# Minibinder recognition of a bacterial (R)-specific enoyl-CoA hydratase

The target is a bacterial (R)-specific enoyl-CoA hydratase.

Target sequence: MKTTSINTPQSEIRLKVGDRASIKKTITKKDILLIAELIGDYNPVHMDDSFAARTRFKGRIAHGELITGLISALIGNVLPGPGTIYLSQNIRFLKPVRPDDTIASTVEVMNIIQEKRIVQLHATCHNQHDQIILEGEYTVLIEDTKDY

Starting binder sequence: DKPKFELHLELKRDSGQVYEMEYIEYESGKVHGELVIIDKNGNVIDVIPDEIKGKVSEEVPEIVDKVMAIMERREKALQ

All structures and outcomes described here are computed rather than measured, and real binding may differ.

## The first strand and the target's Arg14–Asp19 segment

The mutant R13E/M68A is predicted to bind worse than the starting design, which serves as the template. In the template, the binder's Arg13 forms a salt bridge with target Asp19, lies against Lys16 and hydrogen bonds to the backbone of Arg14. Met68, on the binder's helix, also rests against target Arg14. Neither replacement keeps a steady contact, although binder Lys12 now meets target Gly18. Reversing a charge beside an aspartate and shortening a packing side chain could each contribute.

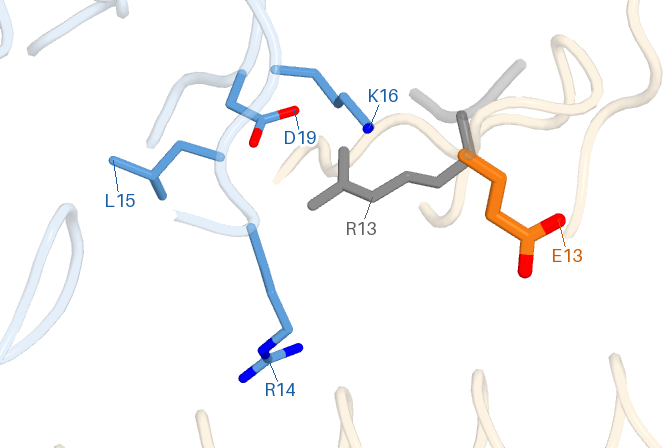
R13E is shown with target Arg14, Leu15, Lys16 and Asp19, with the old side chain in gray, the new one in orange and target residues in blue. Each close-up shows one of several predicted models, with close polar atoms joined by dashes; some don't hold up in repeat predictions, and the text doesn't count them.

With L9E/P61N, predicted binding is far weaker. The template's Leu9, in the first strand, contacts target Ala21, and its Pro61, in the helix, contacts target Asn77. The mutant cannot be placed reliably on the target, so its contacts are unknown. A plausible cause is the cost of removing water from polar groups placed where nonpolar side chains sit in the template.

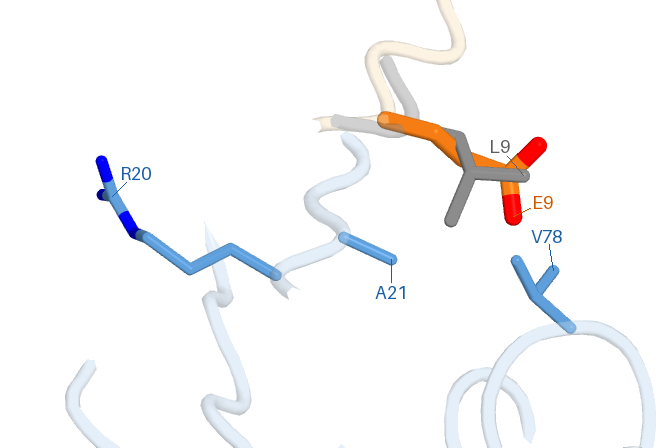
L9E is shown with target Arg20, Ala21 and Val78.

E6D/E10P is expected to reduce affinity greatly. The binder's Glu6 and Glu10 make main-chain hydrogen bonds with target Lys24 and Arg20, respectively, pairing the two strands as in a β-sheet. The mutant has no dependable bound structure. Proline lacks an amide hydrogen and fits poorly within a paired strand, and aspartate is also a weak strand former, so either may disturb the pairing.

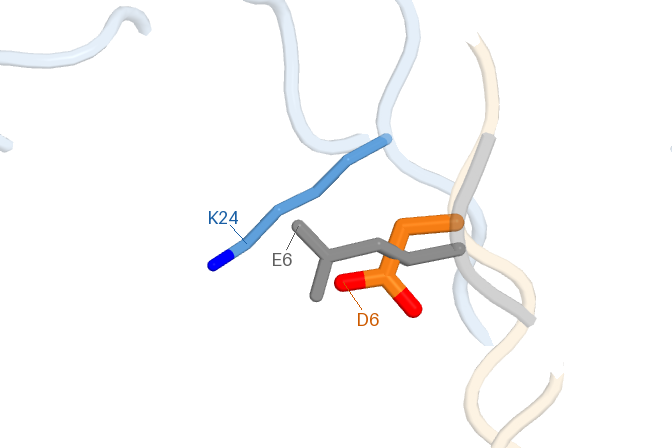
E6D is shown beside target Lys24.

The single change R13L makes the design much less likely to bind, by the model. Leucine offers a nonpolar surface but cannot reproduce the arginine's salt bridge to target Asp19 or its hydrogen bond to the Arg14 backbone. No clear binding arrangement emerges, which suggests that these polar interactions help anchor the end of the binder's strand.

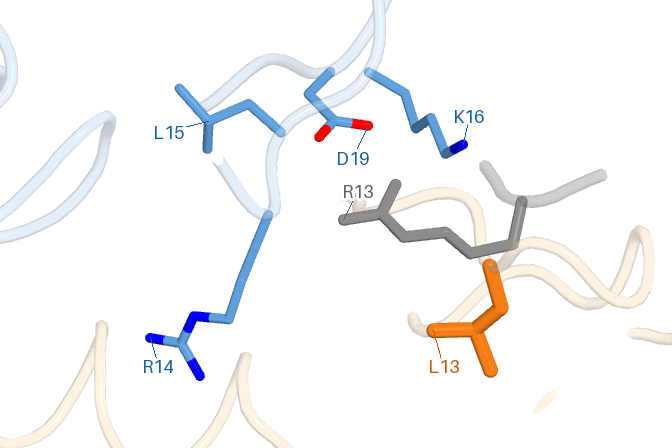
R13L is laid onto the template's pose, with target Arg14, Leu15, Lys16 and Asp19.

M21F/M68K ranks lower than the template. Binder position 21, in the second strand, has no steady target contact with either side chain. Lys68 loses the methionine's contact with target Arg14, perhaps through repulsion between positive charges. Elsewhere, binder Lys66 gains hydrogen bonds to the backbone of target Val78 and Pro80. However, binder Arg13 lets go of target Arg14 and Lys16, and binder Val60 leaves target Asn77.

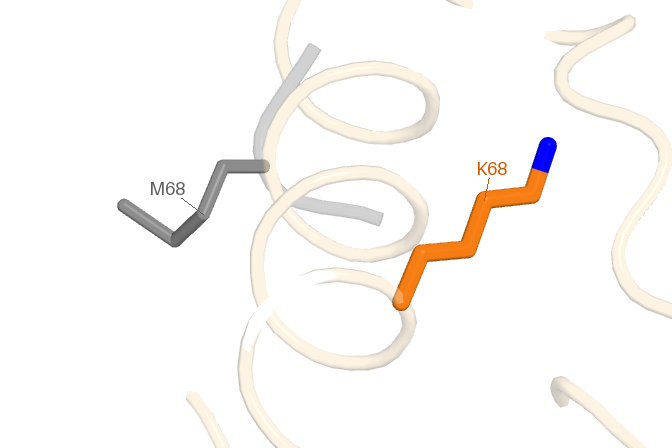
M68K is shown with the template laid onto the mutant's pose and no target residue near enough to draw.

## Side chains along the paired strands

E6Y/E10N is predicted to weaken binding. Both new residues retain the main-chain bonds to target Lys24 and Arg20, and Tyr6 lies against Lys24 as the glutamate does. Binder Pro61 even gains a contact with target Pro82, so the contacts do not explain the decline. Removing negative charge opposite these basic target residues may lessen longer-range attraction.

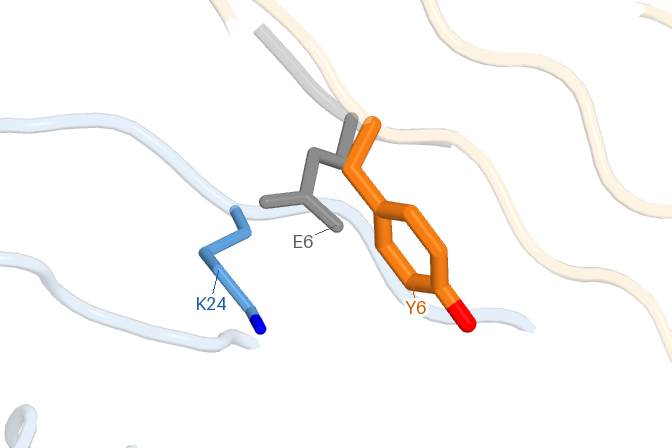
E6Y is shown beside target Lys24.

D1M/H8S leaves predicted binding about the same, and the template is retained. The binder's first residue makes no lasting target contact in either form. Ser8 keeps the histidine's main-chain hydrogen bond with target Ser22, suggesting that this position contributes chiefly through its backbone.

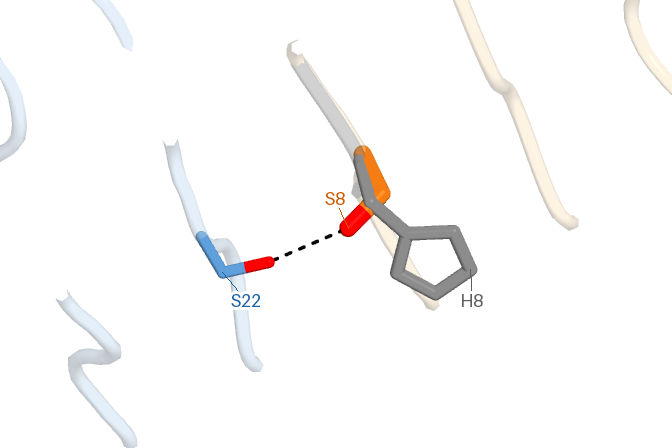
H8S is shown beside target Ser22.

## The helix and the sheet together

F5L/M68Y is expected to enhance affinity, and this mutant becomes the template. Leu5 preserves the phenylalanine's contact with target Ile23. Tyr68 still lies against target Arg14 and adds a hydrogen bond to Asp19. Tyrosine seems well suited here, offering a flat ring to the arginine and a hydroxyl to the carboxylate, although this mutant does not separate the two changes.

The surroundings adjust as well. Target Arg14 exchanges its salt bridge with binder Glu72 for one with Asp65, and binder Pro61 shifts from target Asn77 to Pro82.

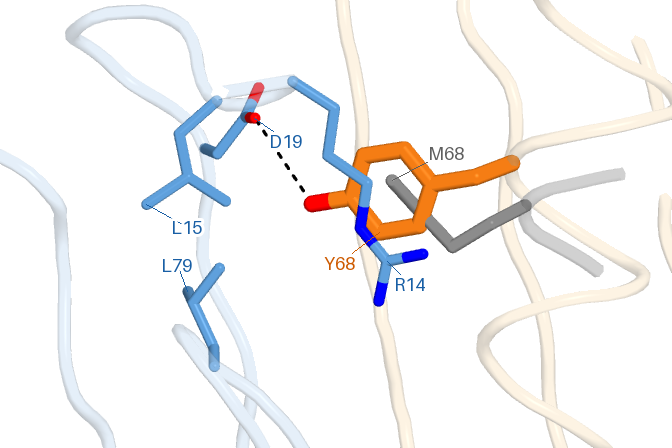
M68Y is shown with target Arg14, Leu15, Asp19 and Leu79.

E10W/S57L is predicted to bind better, and both changes are carried forward. Trp10 keeps the main-chain bond to target Arg20 and replaces the glutamate's salt bridge with packing against that arginine. Position 57, in the binder's helix, has no steady target contact before or after, so any effect is probably indirect, such as leucine's greater preference for a helix. Binder Leu7 gains a contact with target Ile23 and binder Pro61 regains target Asn77, while the binder's Leu9 and Val60 draw away from target Ala21 and Asn77. The gain cannot be assigned to either change alone.

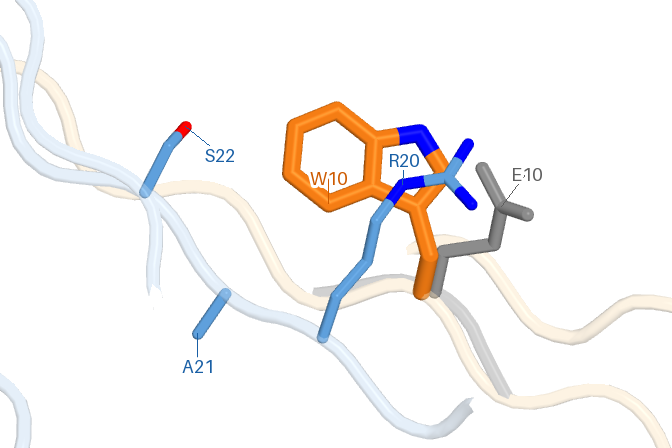
E10W is shown with target Arg20, Ala21 and Ser22.

With Y23L, predicted binding is stronger, and the mutant takes over as template. Neither tyrosine nor leucine at this second-strand position holds a contact with the target. The difference appears in the binder's helix, where Val60 now rests against target Asn77 and Val78. The smaller side chain may let the helix settle differently against the binder's own sheet and so meet the target more closely.

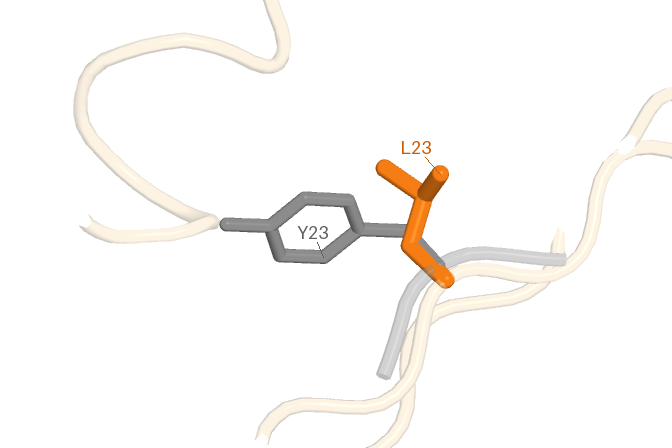
Y23L is shown with no target residue close enough to be drawn.

K12H/D65R ranks far lower. The template's Lys12 only grazes target Asp19, whereas its Asp65 forms a salt bridge with target Arg14. The model finds no convincing placement for the mutant. Setting one arginine opposite another is a likely cause, though the loss of positive charge near target Asp19 may add to it.

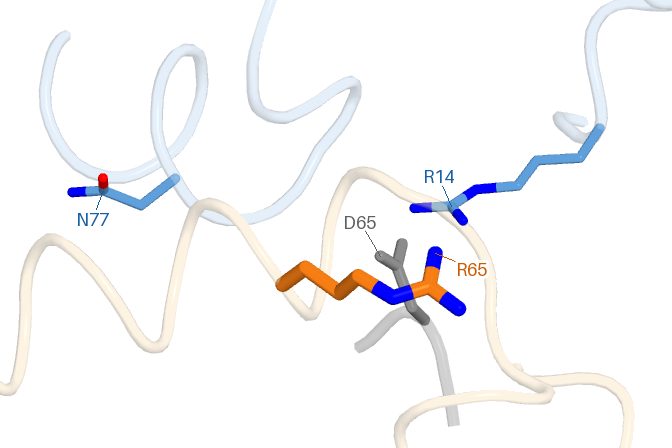
D65R is laid onto the template's pose, with target Arg14 and Asn77.

H8F/W10E ranks about level with the template and is not carried forward. Phe8 maintains the backbone bond to target Ser22, as histidine and serine do. Glu10 keeps both the backbone bond and the packing with target Arg20, and restores the salt bridge. Unless the two changes offset each other, tryptophan is not essential, and this arginine accepts either an aromatic or an acidic partner.

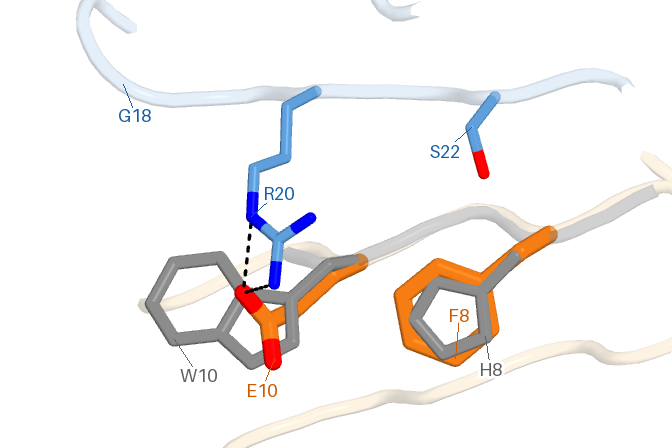
W10E and H8F are shown with target Gly18, Arg20 and Ser22.

## Around the target's Asp19 and Val78

L9A/Y68M is predicted to bind much worse. The template's Leu9 lightly brushes target Arg20, Ala21, Val78 and Leu79, and alanine no longer reaches Leu79. Met68 loses the tyrosine's hydrogen bond to target Asp19 and only skims Arg14. Binder Val60 also parts from target Val78, and a new salt bridge from binder Asp14 to target Lys16 evidently does not compensate. The result fits a role for Tyr68, but trimming Leu9 may also loosen the nonpolar packing.

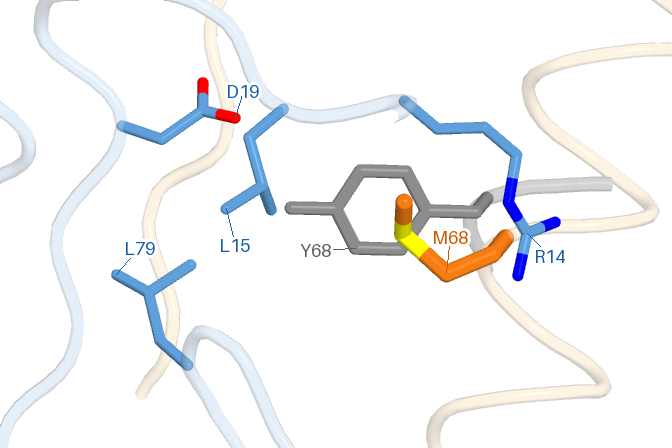
Y68M is shown with target Arg14, Leu15, Asp19 and Leu79.

For V60T/Y68K, a large loss of affinity is expected. Threonine resembles valine in shape but carries a hydroxyl, and Thr60 does not keep the contacts with target Asn77 and Val78. Lys68 holds neither target Arg14 nor Asp19. Binder Pro61 loses target Asn77 and Pro82, and binder Leu5 loses target Lys25. New contacts, from binder Leu9 to target Val78 and Leu79 and from binder Glu62 to target Arg14, suggest a shift into a less favorable position.

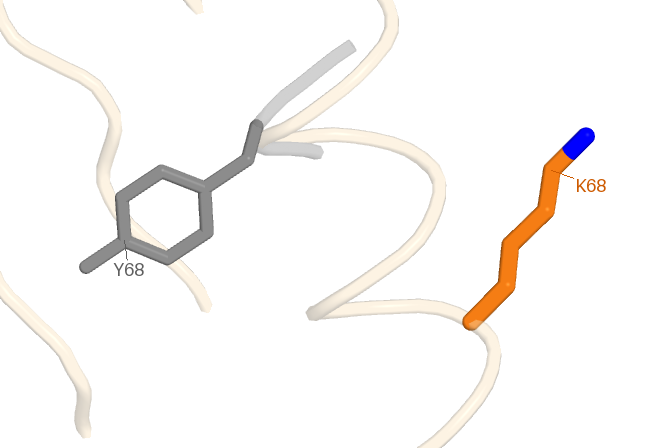
Y68K is shown with the template laid onto the mutant's pose and no target residue within drawing range.

W10K/L11E is far less likely to bind, by the model. Lys10 retains the backbone bond to target Arg20 but loses the packing against it. Glu11 touches target Asp19, as the leucine does, but brings a negative charge close to it. Both changes thus pair like charges, which probably accounts for the result. Binder Tyr68 also loses its hydrogen bond to target Asp19, while binder Asp14 gains a salt bridge with target Lys16.

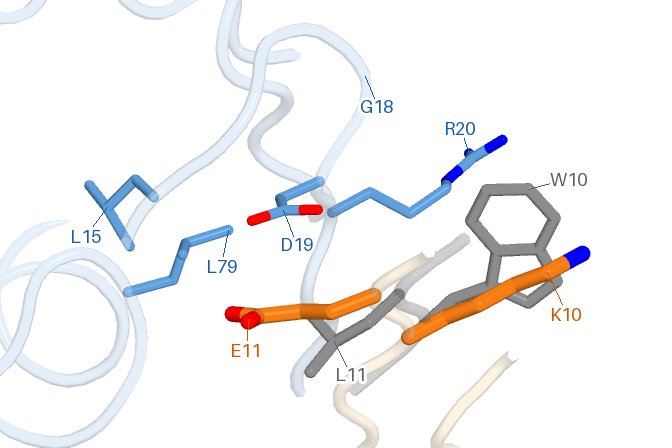
W10K and L11E are shown with target Leu15, Gly18, Asp19, Arg20 and Leu79.

Y68K alone makes predicted binding far weaker. The lysine gives up the tyrosine's contacts with target Arg14 and Asp19 and makes only a glancing contact with Pro80. The salt bridge between binder Asp65 and target Arg14 disappears too. Binder Trp10 gains a contact with target Ala21, and binder Asp14 pairs with target Lys16, without making up the loss. This change isolates position 68, and suggests that a flexible cation beside target Arg14 is a poor substitute for the ring and its hydroxyl.

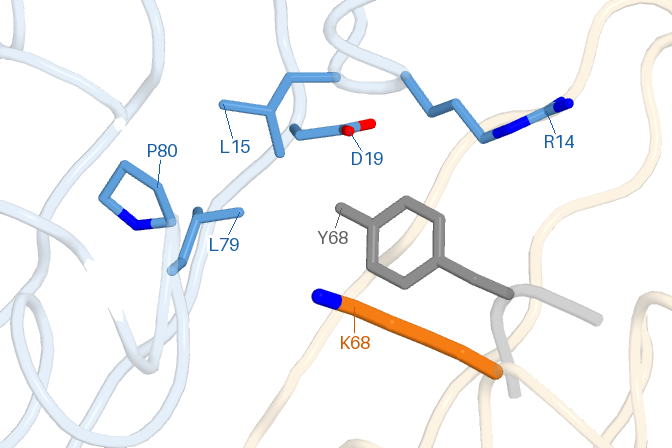
Y68K is shown with target Arg14, Leu15, Asp19, Leu79 and Pro80.

## The interface as a whole

The highest-ranking design carries F5L/E10W/Y23L/S57L/M68Y. It is predicted to bind far better than the starting design, and its interface is modelled with confidence.

Final binder sequence: DKPKLELHLWLKRDSGQVYEMELIEYESGKVHGELVIIDKNGNVIDVIPDEIKGKVLEEVPEIVDKVYAIMERREKALQ

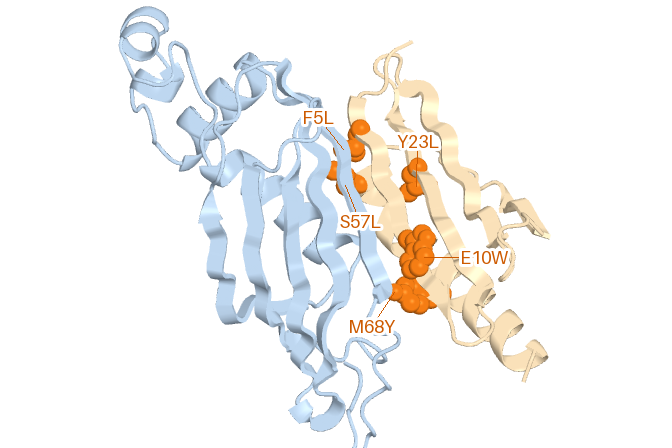
The final complex is shown with the target in pale blue, the binder in pale orange and the side chains that differ from the start as orange spheres.

The predictions favor a binder whose first strand pairs with target Lys24, Ser22 and Arg20 through the backbone of positions 6, 8 and 10. Position 8 appears tolerant, while glutamate serves at 6 and either tryptophan or glutamate at 10. Leucines at 5 and 7 cover target Ile23, and leucine is also retained at 9 and 11. On the helix, nonpolar Val60, Pro61 and Val64 meet the target patch of Asn77, Val78 and Pro82, apparently helped from within the binder by Leu23.

The clearest side-chain preferences lie around target Arg14 and Asp19. Here the predictions favor arginine at binder position 13 to pair with the aspartate, tyrosine at 68 to span both residues, and probably an acid at 65 to pair with the arginine. They disfavor leucine at 13 and lysine at 68. On the less direct evidence of paired changes, they also disfavor poor strand formers in the paired strand, polar residues at 9, 60 and 61, and like charges opposite the target's Arg14, Asp19 or Arg20.